Q: What are the target and the starting design?

A: The target is a bacterial CMP/dCMP-type deaminase domain-containing protein, and the design is an 88-residue minibinder. Every structure and outcome described here is computed rather than measured.

Target: MTDTDWDRRFLELADHIAGWSKDPSRGVGAVIVGPNKQILATGYNGLPRGVDDRPERLERPAKYDLIVHAEMNAVVHCARDGVSPVNATIYVTFMPCIRCSTVIIQSGITRVVTRPMRDGDEHWAESAEKSRRLLREAGVMLVERDDLA

Starting binder: GLSVEEAKDEVGKEIKKAYDDFQDNAPIQLLLLKLYRDLMRKGVDSKEDVQKVIRKAFEELDREISDSDPDKAKYREYLEKMLKIAKQ

The two are predicted to dock like this:
């Protein structure tokens, strides 16, 4: 059998999906993939379905109340579509925050593939470290890919 | 020698490397995910505990993967390397 870099392929797909986000500061994309490499769900950060897409809702402070994170959207899409993310991998273009990490754990996802923190992301570093520790404690494998596409 | 935390980190790296080598073998990848959870769970506080987790993984490989699967021998080699790390 030919070895395929599935992690690169699906993380690049998540990068593409991130581009669908209307968030002016950072688009984030997520793809949930089953153990046999089947795509179960995708998500990007944005306002809830059916909520009017007004520019002021994408700015602080309304943004913090209203924007659904890519990981959350992807997990919720599994629920809406009646598919289980148990033993799945989630590919996400930015390190999950602590809240999304708790949802990832509770959903039965067992592996996270993401991008490492980059220069200029220092204000997120503490949150990312909390997420790394929580995921490790829960036994969820975390892989940080710094691909040079 | 390694501390228990260093041993967990080094064995964890080997688990991730093995995972990447079995991209087309979902049963073995699932066993690797279970091994990772077992390694990181509460109560694995000594290198002897790490060795015990790895020895259980040998038993699970023997039980759950057919001898006709050519990847069985490859995974066993990874487990042998992990056990060697855990004994440092």
């Amino acid at each position: 059998m030919t070895d395929t870099d599935w992690d690169r392929r699906f993380l690049e797909l998540a990068d593409h999906i991130a581009g669908w986000s209307k968030d002016p500061s950072r688009g984030v994309g997520a793809v949930i993939v089953g153990p046999n490499k089947q795509i179960l769900a995708t998500g990007y950060n944005g306002l809830p379905r059916g909520v009017d897409d007004r520019p002021e809702r994408l700015e602080r402070p309304a943004k913090y109340d209203l924007i659904v994170h890519a990981e959350m959207n992807a997990v919720v899409h599994c629920a809406r579509d009646g598919v289980s993310p148990v033993n799945a991998t989630i590919y996400v273009t930015f390190m999950p925050c602590i809240r999304c990490s708790t949802v990832i754990i509770q959903s039965g996802i067992t592996r996270v593939v993401t991008r490492p923190m980059r220069d200029g992301d220092e204000h997120w570093a503490e949150s990312a470290e909390k997420s790394r520790r929580l995921l490790r404690e829960a036994g969820v494998m975390l892989v940080e890919r710094d691909d040079l596409a | 020698g390694l501390s228990v935390e260093e041993a967990k980190d080094e064995v964890g790296k080997e688990i991730k490397k093995a995972y990447d080598d079995f991209q087309d073998n979902a049963p073995i990848q699932l066993l690797l995910l279970k091994l990772y959870r077992d390694l990181m769970r509460k109560g694995v506080d000594s290198k002897e505990d790490v060795q015990k987790v790895i020895r259980k993984a040998f038993e699970e490989l023997d039980r759950e993967i057919s001898d006709s699967d050519p990847d069985k021998a490859k995974y066993r080699e990874y487990l042998e390397k992990m056990l060697k790390i855990a004994k440092q």

Q: How does the binder sit?

A: Its first helix forms salt bridges from E5 and D9 to target R136. Further along, K16 lies against target M141 and hydrogen-bonds to the L142 backbone, while Y19 meets target R111. Loop residue Q23 rests on target W6, and binder D20 and D24 sit near like charges, target D7 and D3.

On the second helix, Q29 hydrogen-bonds to target K37. Binder L30 contacts target P35 and N87, L33 meets R111 and M141, Y36 covers G139, V140 and M141, R37 touches G139, and M40 leans on R136. This design is the initial reference, the running best against which each variant is compared.

Q: What happens with binder substitutions D9N and L33Y?

A: The variant scores far below the reference and has no reliable placement on the target. N9 lacks the charge that paired with target R136, and tyrosine may be too bulky beside target R111 and M141. Either could be responsible.

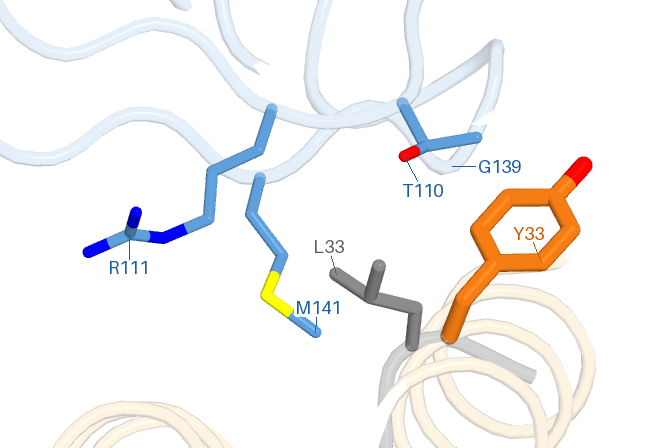
L33Y near target T110, R111 and M141, with the old side chain gray, the new one orange and target residues blue. The close-ups each come from a single predicted structure, whose polar contacts are dashed; a bond that most other predictions lack is treated as absent in the text.

Q: What about Y19L?

A: It is predicted to weaken binding. The leucine contacts target M141 instead of R111. Binder I15 also reaches M141, and Q23 gains a hydrogen bond to the target W6 backbone, but these apparently cannot replace an aromatic ring lying against arginine.

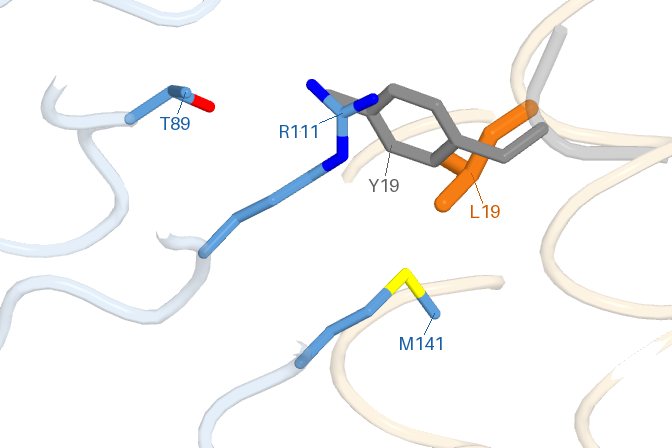
Y19L with target T89, R111 and M141.

Q: And D24N, L33D and R37P together?

A: This variant scores below the reference. N24 removes a like-charge pairing and hydrogen-bonds to target W6. D33 trades contact with target R111 and M141 for a hydrogen bond to T110, and P37 still touches target G139. Proline within a helix and a partly buried carboxylate are both plausible costs.

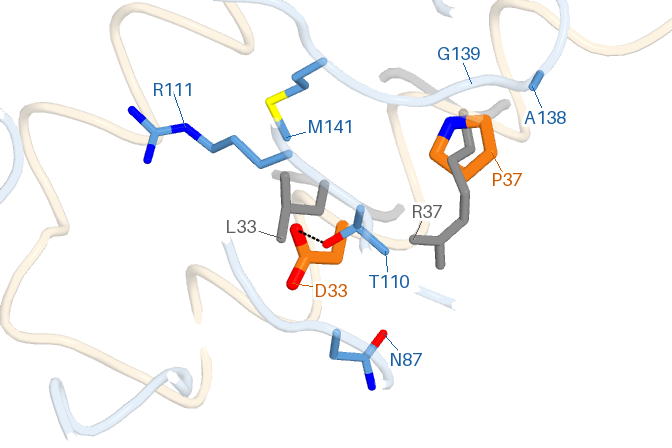
L33D and R37P with target T110, R111, G139 and M141.

Q: How do E10K and K13A fare?

A: They are expected to enhance affinity, and the variant becomes the reference. Neither first-helix position touches the target consistently, before or after, so contacts do not explain the gain. Alanine's helix preference or the altered surface charge might contribute.

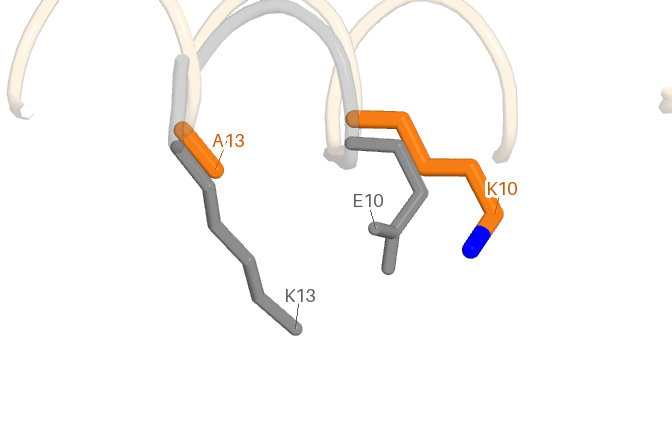
E10K and K13A, with no target residue close enough to draw.

Q: What follows from E5K, Q29N and M40I?

A: The variant is expected to be a much weaker binder. K5 loses the salt bridge to target R136, and the shorter N29 only grazes target K37, where glutamine made a hydrogen bond. I40 contacts target R136, E137 and G139, and binder Q23 and A26 gain contacts too. The lost polar interactions, or a positive charge near R136, may outweigh those additions.

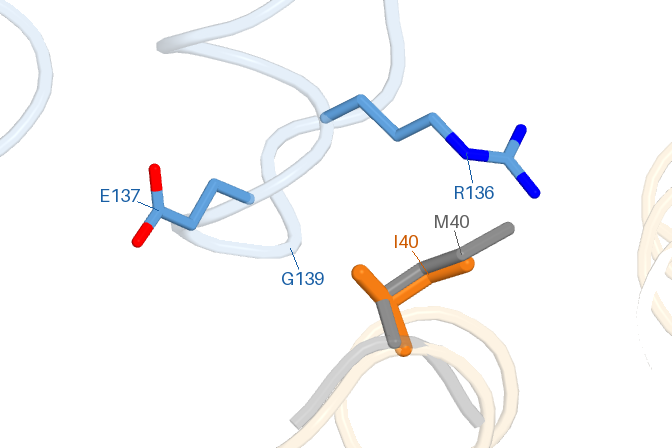
M40I with target R136, E137 and G139.

Q: What of D24V, Y36F and M40L?

A: Together they are predicted to weaken binding sharply, and the binder's position becomes uncertain. D24 only brushed target W6, whereas Y36 covered target G139 through M141 and M40 leaned on R136. That makes the second-helix substitutions likelier causes, though neither is isolated.

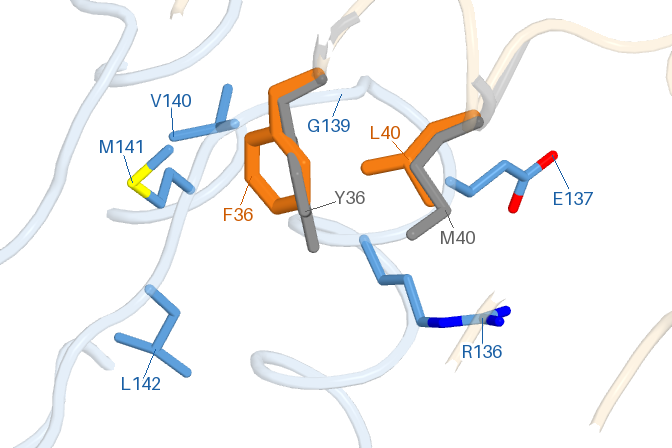
Y36F and M40L, laid onto the earlier design's pose, with target R136, G139, V140 and M141.

Q: And Y36E with M40F?

A: This pair scores far below the reference, again without a dependable bound arrangement. Glutamate replaces the ring covering target G139 through M141 with a charge, while phenylalanine puts a rigid ring where flexible methionine met target R136. Either could spoil the fit.

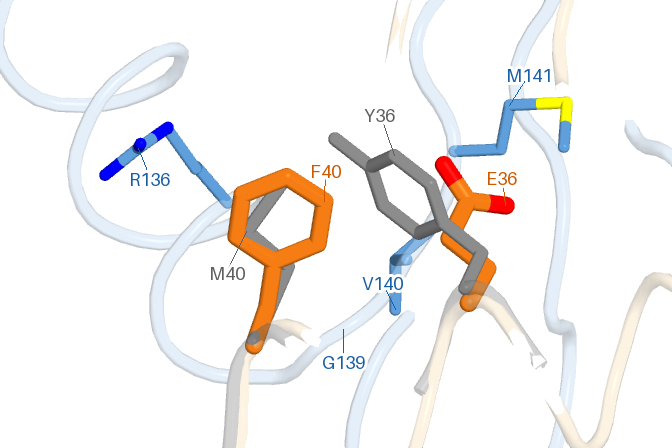
Y36E and M40F, laid onto the earlier design's pose, with target R136, G139, V140 and M141.

Q: What does E5Y do alone?

A: It scores about level with the reference and is not kept. The salt bridge disappears, but tyrosine lies against the same target R136, perhaps offering an equivalent interaction.

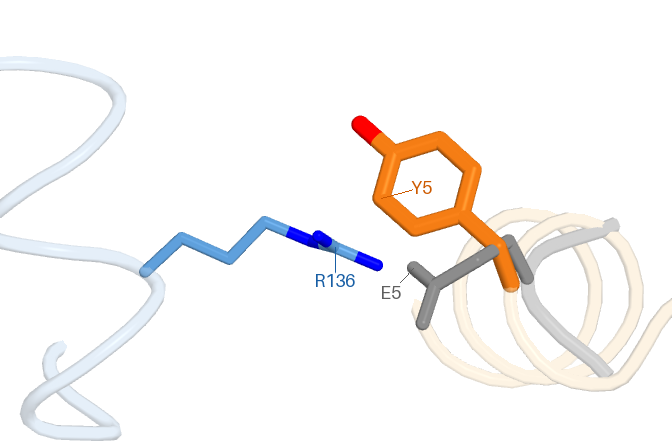
E5Y with target R136.

Q: And D9S alone?

A: It is expected to reduce affinity. Serine scarcely reaches target R136, where aspartate formed a salt bridge. As a lone substitution, it suggests that this charge pair matters.

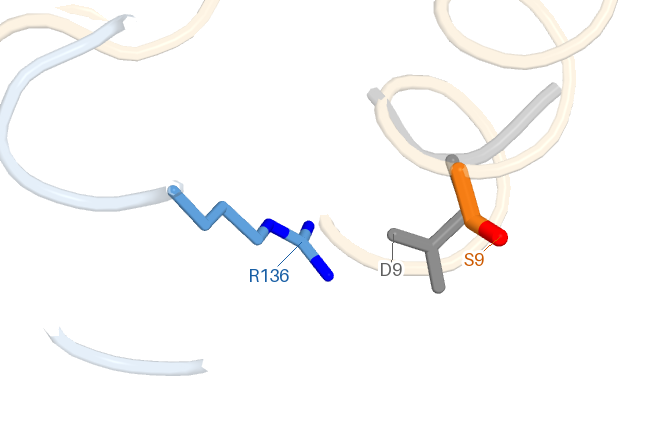
D9S with target R136.

Q: How about Q23H with Y36F?

A: A large loss of affinity is predicted. H23 leaves target W6 to contact and hydrogen-bond with T4. F36 covers the same target residues as tyrosine, G139 through M141. The loop's changed contacts or the missing hydroxyl could matter, and this pair cannot separate them.

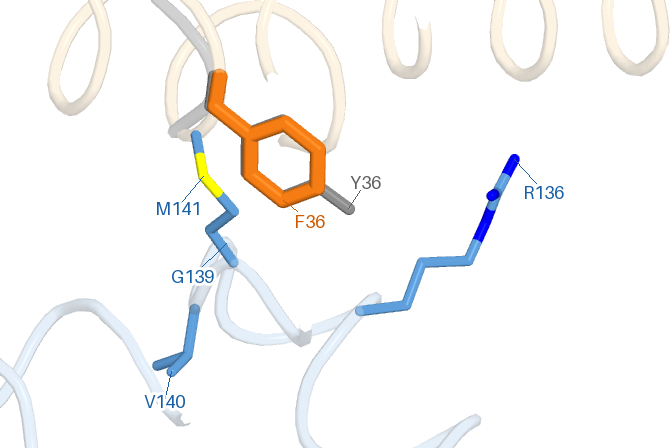
Y36F with target R136, G139, V140 and M141.

Q: What comes of D9E and M40N?

A: The variant is expected to be a weaker binder. E9 keeps the charge but hardly meets target R136, while N40 hydrogen-bonds to that arginine in place of methionine's nonpolar contact. Binder E5 also loses its salt bridge, and Q23 its contact with target W6. Pairing with R136 seems to depend on geometry as well as charge.

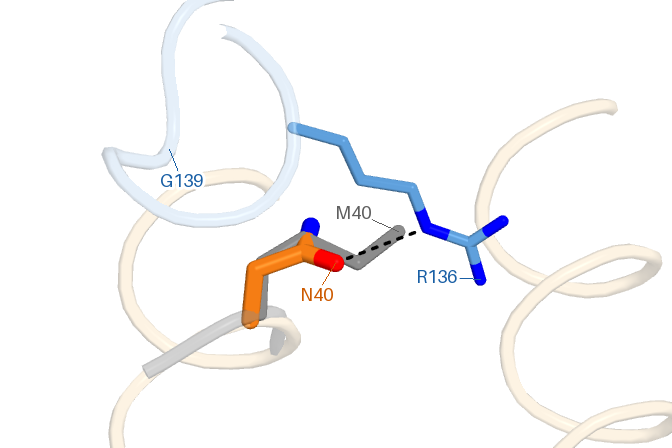
M40N with target R136 and G139.

Q: What is the effect of L30T?

A: Predicted affinity is essentially unchanged, so the reference stays. Leucine contacted target P35 and N87, whereas threonine only skims P35. Extensive contact here appears dispensable.

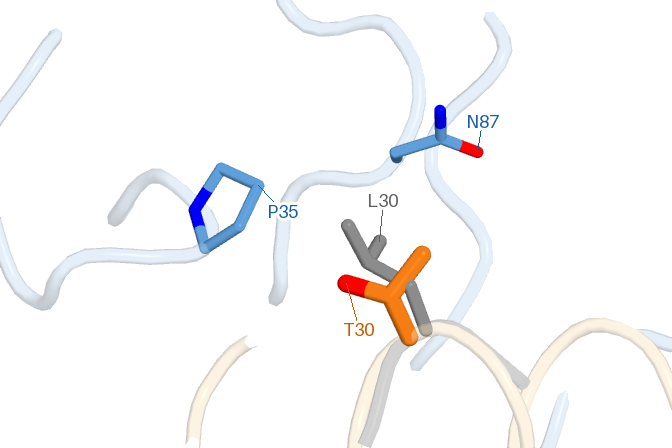
L30T with target P35 and N87.

Q: What about D9Q and Q23M?

A: They score far below the reference. Q9 has no lasting target contact, so the bridge to R136 is gone. M23 stays against target W6, and its backbone hydrogen-bonds to target K37, while binder L33 gains contact with target T110. The lost bridge fits the D9S result, but M23 may add to the drop.

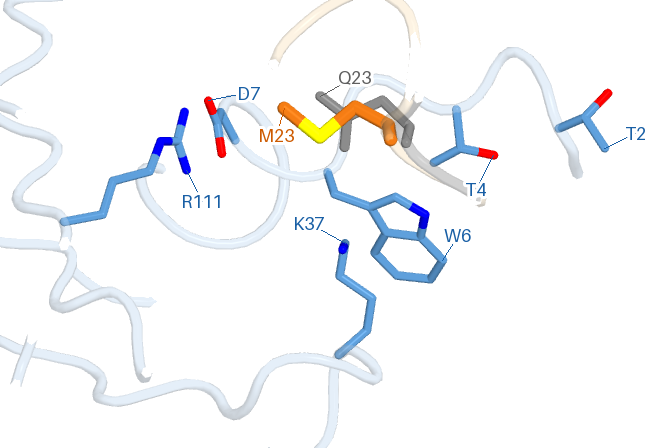
Q23M with target T4, W6, D7 and K37.

Q: And L33H with R37K?

A: These are predicted to weaken binding. H33 meets target T110 instead of R111 and M141, and binder K37 only brushes target A138 and G139. Binder L30 loses target P35 as A26 gains it, suggesting that the second helix sits differently.

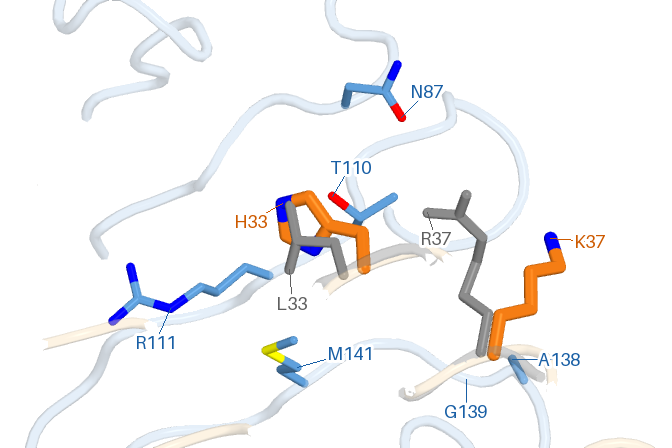
L33H and R37K with target T110, R111, A138, G139 and M141.

Q: How do Q23L and L33E compare with the reference?

A: They are expected to reduce affinity greatly. L23 gives up target W6, though its backbone hydrogen-bonds to target K37. E33 lies against target T110 and M141 and hydrogen-bonds to T110, while binder K16 loses its contact with M141. The new bonds may not repay the lost contacts and a charge placed beside methionine.

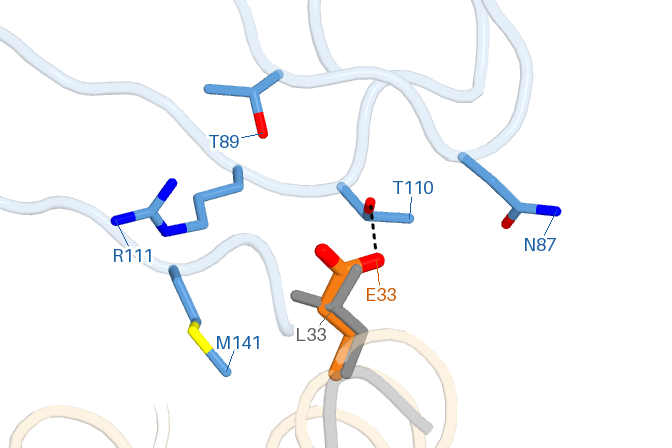
L33E with target T110, R111 and M141.

Q: What does L33A do?

A: It is predicted to strengthen binding, and this variant becomes the reference. Where leucine pressed against target R111 and M141, alanine only grazes T110 and M141. Binder R37 also loses contact with target G139. A gain with less contact suggests that leucine crowded the site, and that a small, helix-friendly residue lets the surfaces settle.

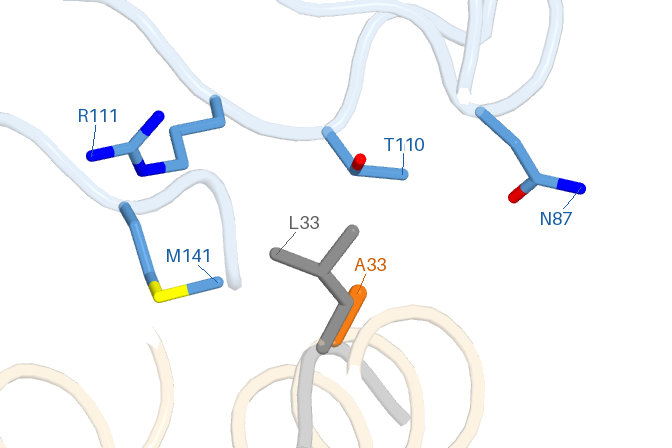
L33A with target N87, T110, R111 and M141.

Q: What about D20I, D24E and L30V?

A: The variant scores above the reference and replaces it. I20 lightly touches target D7 and R111, removing a repulsion from D7 but also a salt bridge that D20 made with R111 in the previous reference. E24 hydrogen-bonds to target W6, which aspartate only grazed, and V30 retains target P35 and N87. Binder Q23 gains a hydrogen bond to the target T4 backbone, and A33 settles against target T110. No single substitution can take the credit.

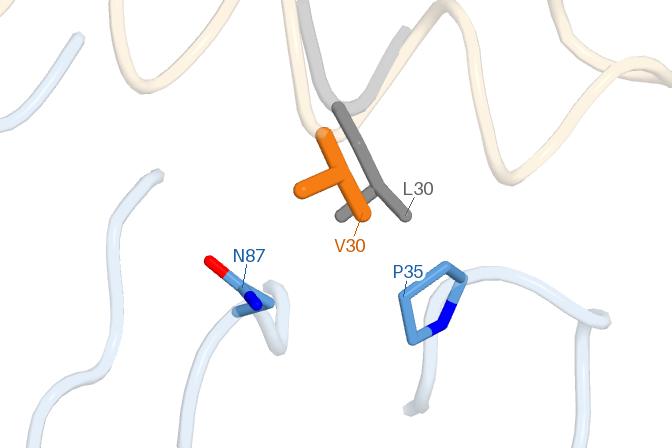
L30V with target P35 and N87.

Q: And A33L in this background?

A: It is expected to make a far weaker binder. Alanine rested on target T110 alone, whereas leucine contacts N87, T110, R111 and M141. This isolated reversal supports the crowding explanation: touching more residues need not mean fitting better.

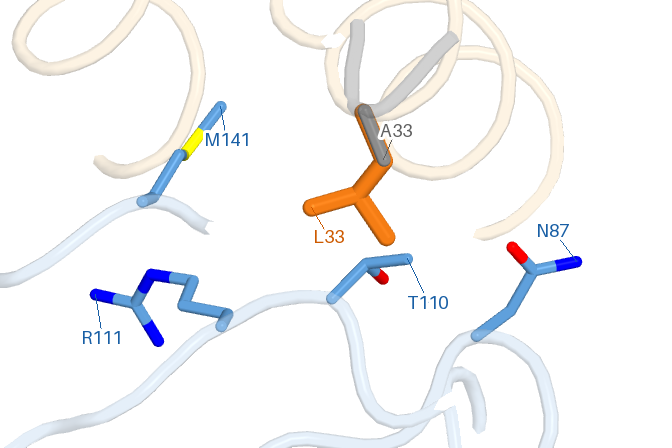
A33L with target N87, T110, R111 and M141.

Q: Which design is best overall?

A: The one carrying E10K, K13A, D20I, D24E, L30V and L33A. It scores far above the start, and its interface is predicted with confidence.

Final binder: GLSVEEAKDKVGAEIKKAYIDFQENAPIQVLLAKLYRDLMRKGVDSKEDVQKVIRKAFEELDREISDSDPDKAKYREYLEKMLKIAKQ

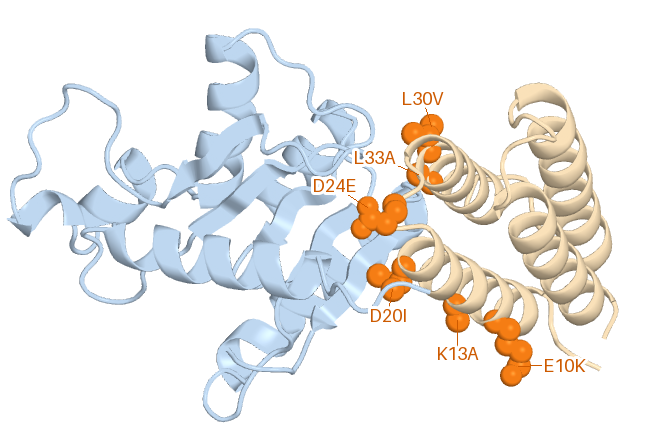
The final complex, with the target pale blue, the binder pale orange and side chains that differ from the start as orange spheres.

Q: What does this target want from a binder?

A: Around target R136, the predictions favor aspartate at binder position 9, glutamate or tyrosine at 5, and methionine at 40. Around target R111 and G139 through M141, they favor tyrosines at 19 and 36, with K16 reaching the target L142 backbone. Glutamines at 23 and 29 hold the target's W6 and K37 region. K16 is never varied, and positions 23, 29, 36 and 40 change only in combinations, so their individual preferences are less certain.

Binder position 33 does best with alanine against target T110, while position 30 tolerates leucine, threonine or valine. The predictions also favor K10 with A13, and I20 with E24 and V30, as sets. They argue against bulky or charged residues at 33, losing the salt bridge from D9, and replacing the ring at 19 with leucine.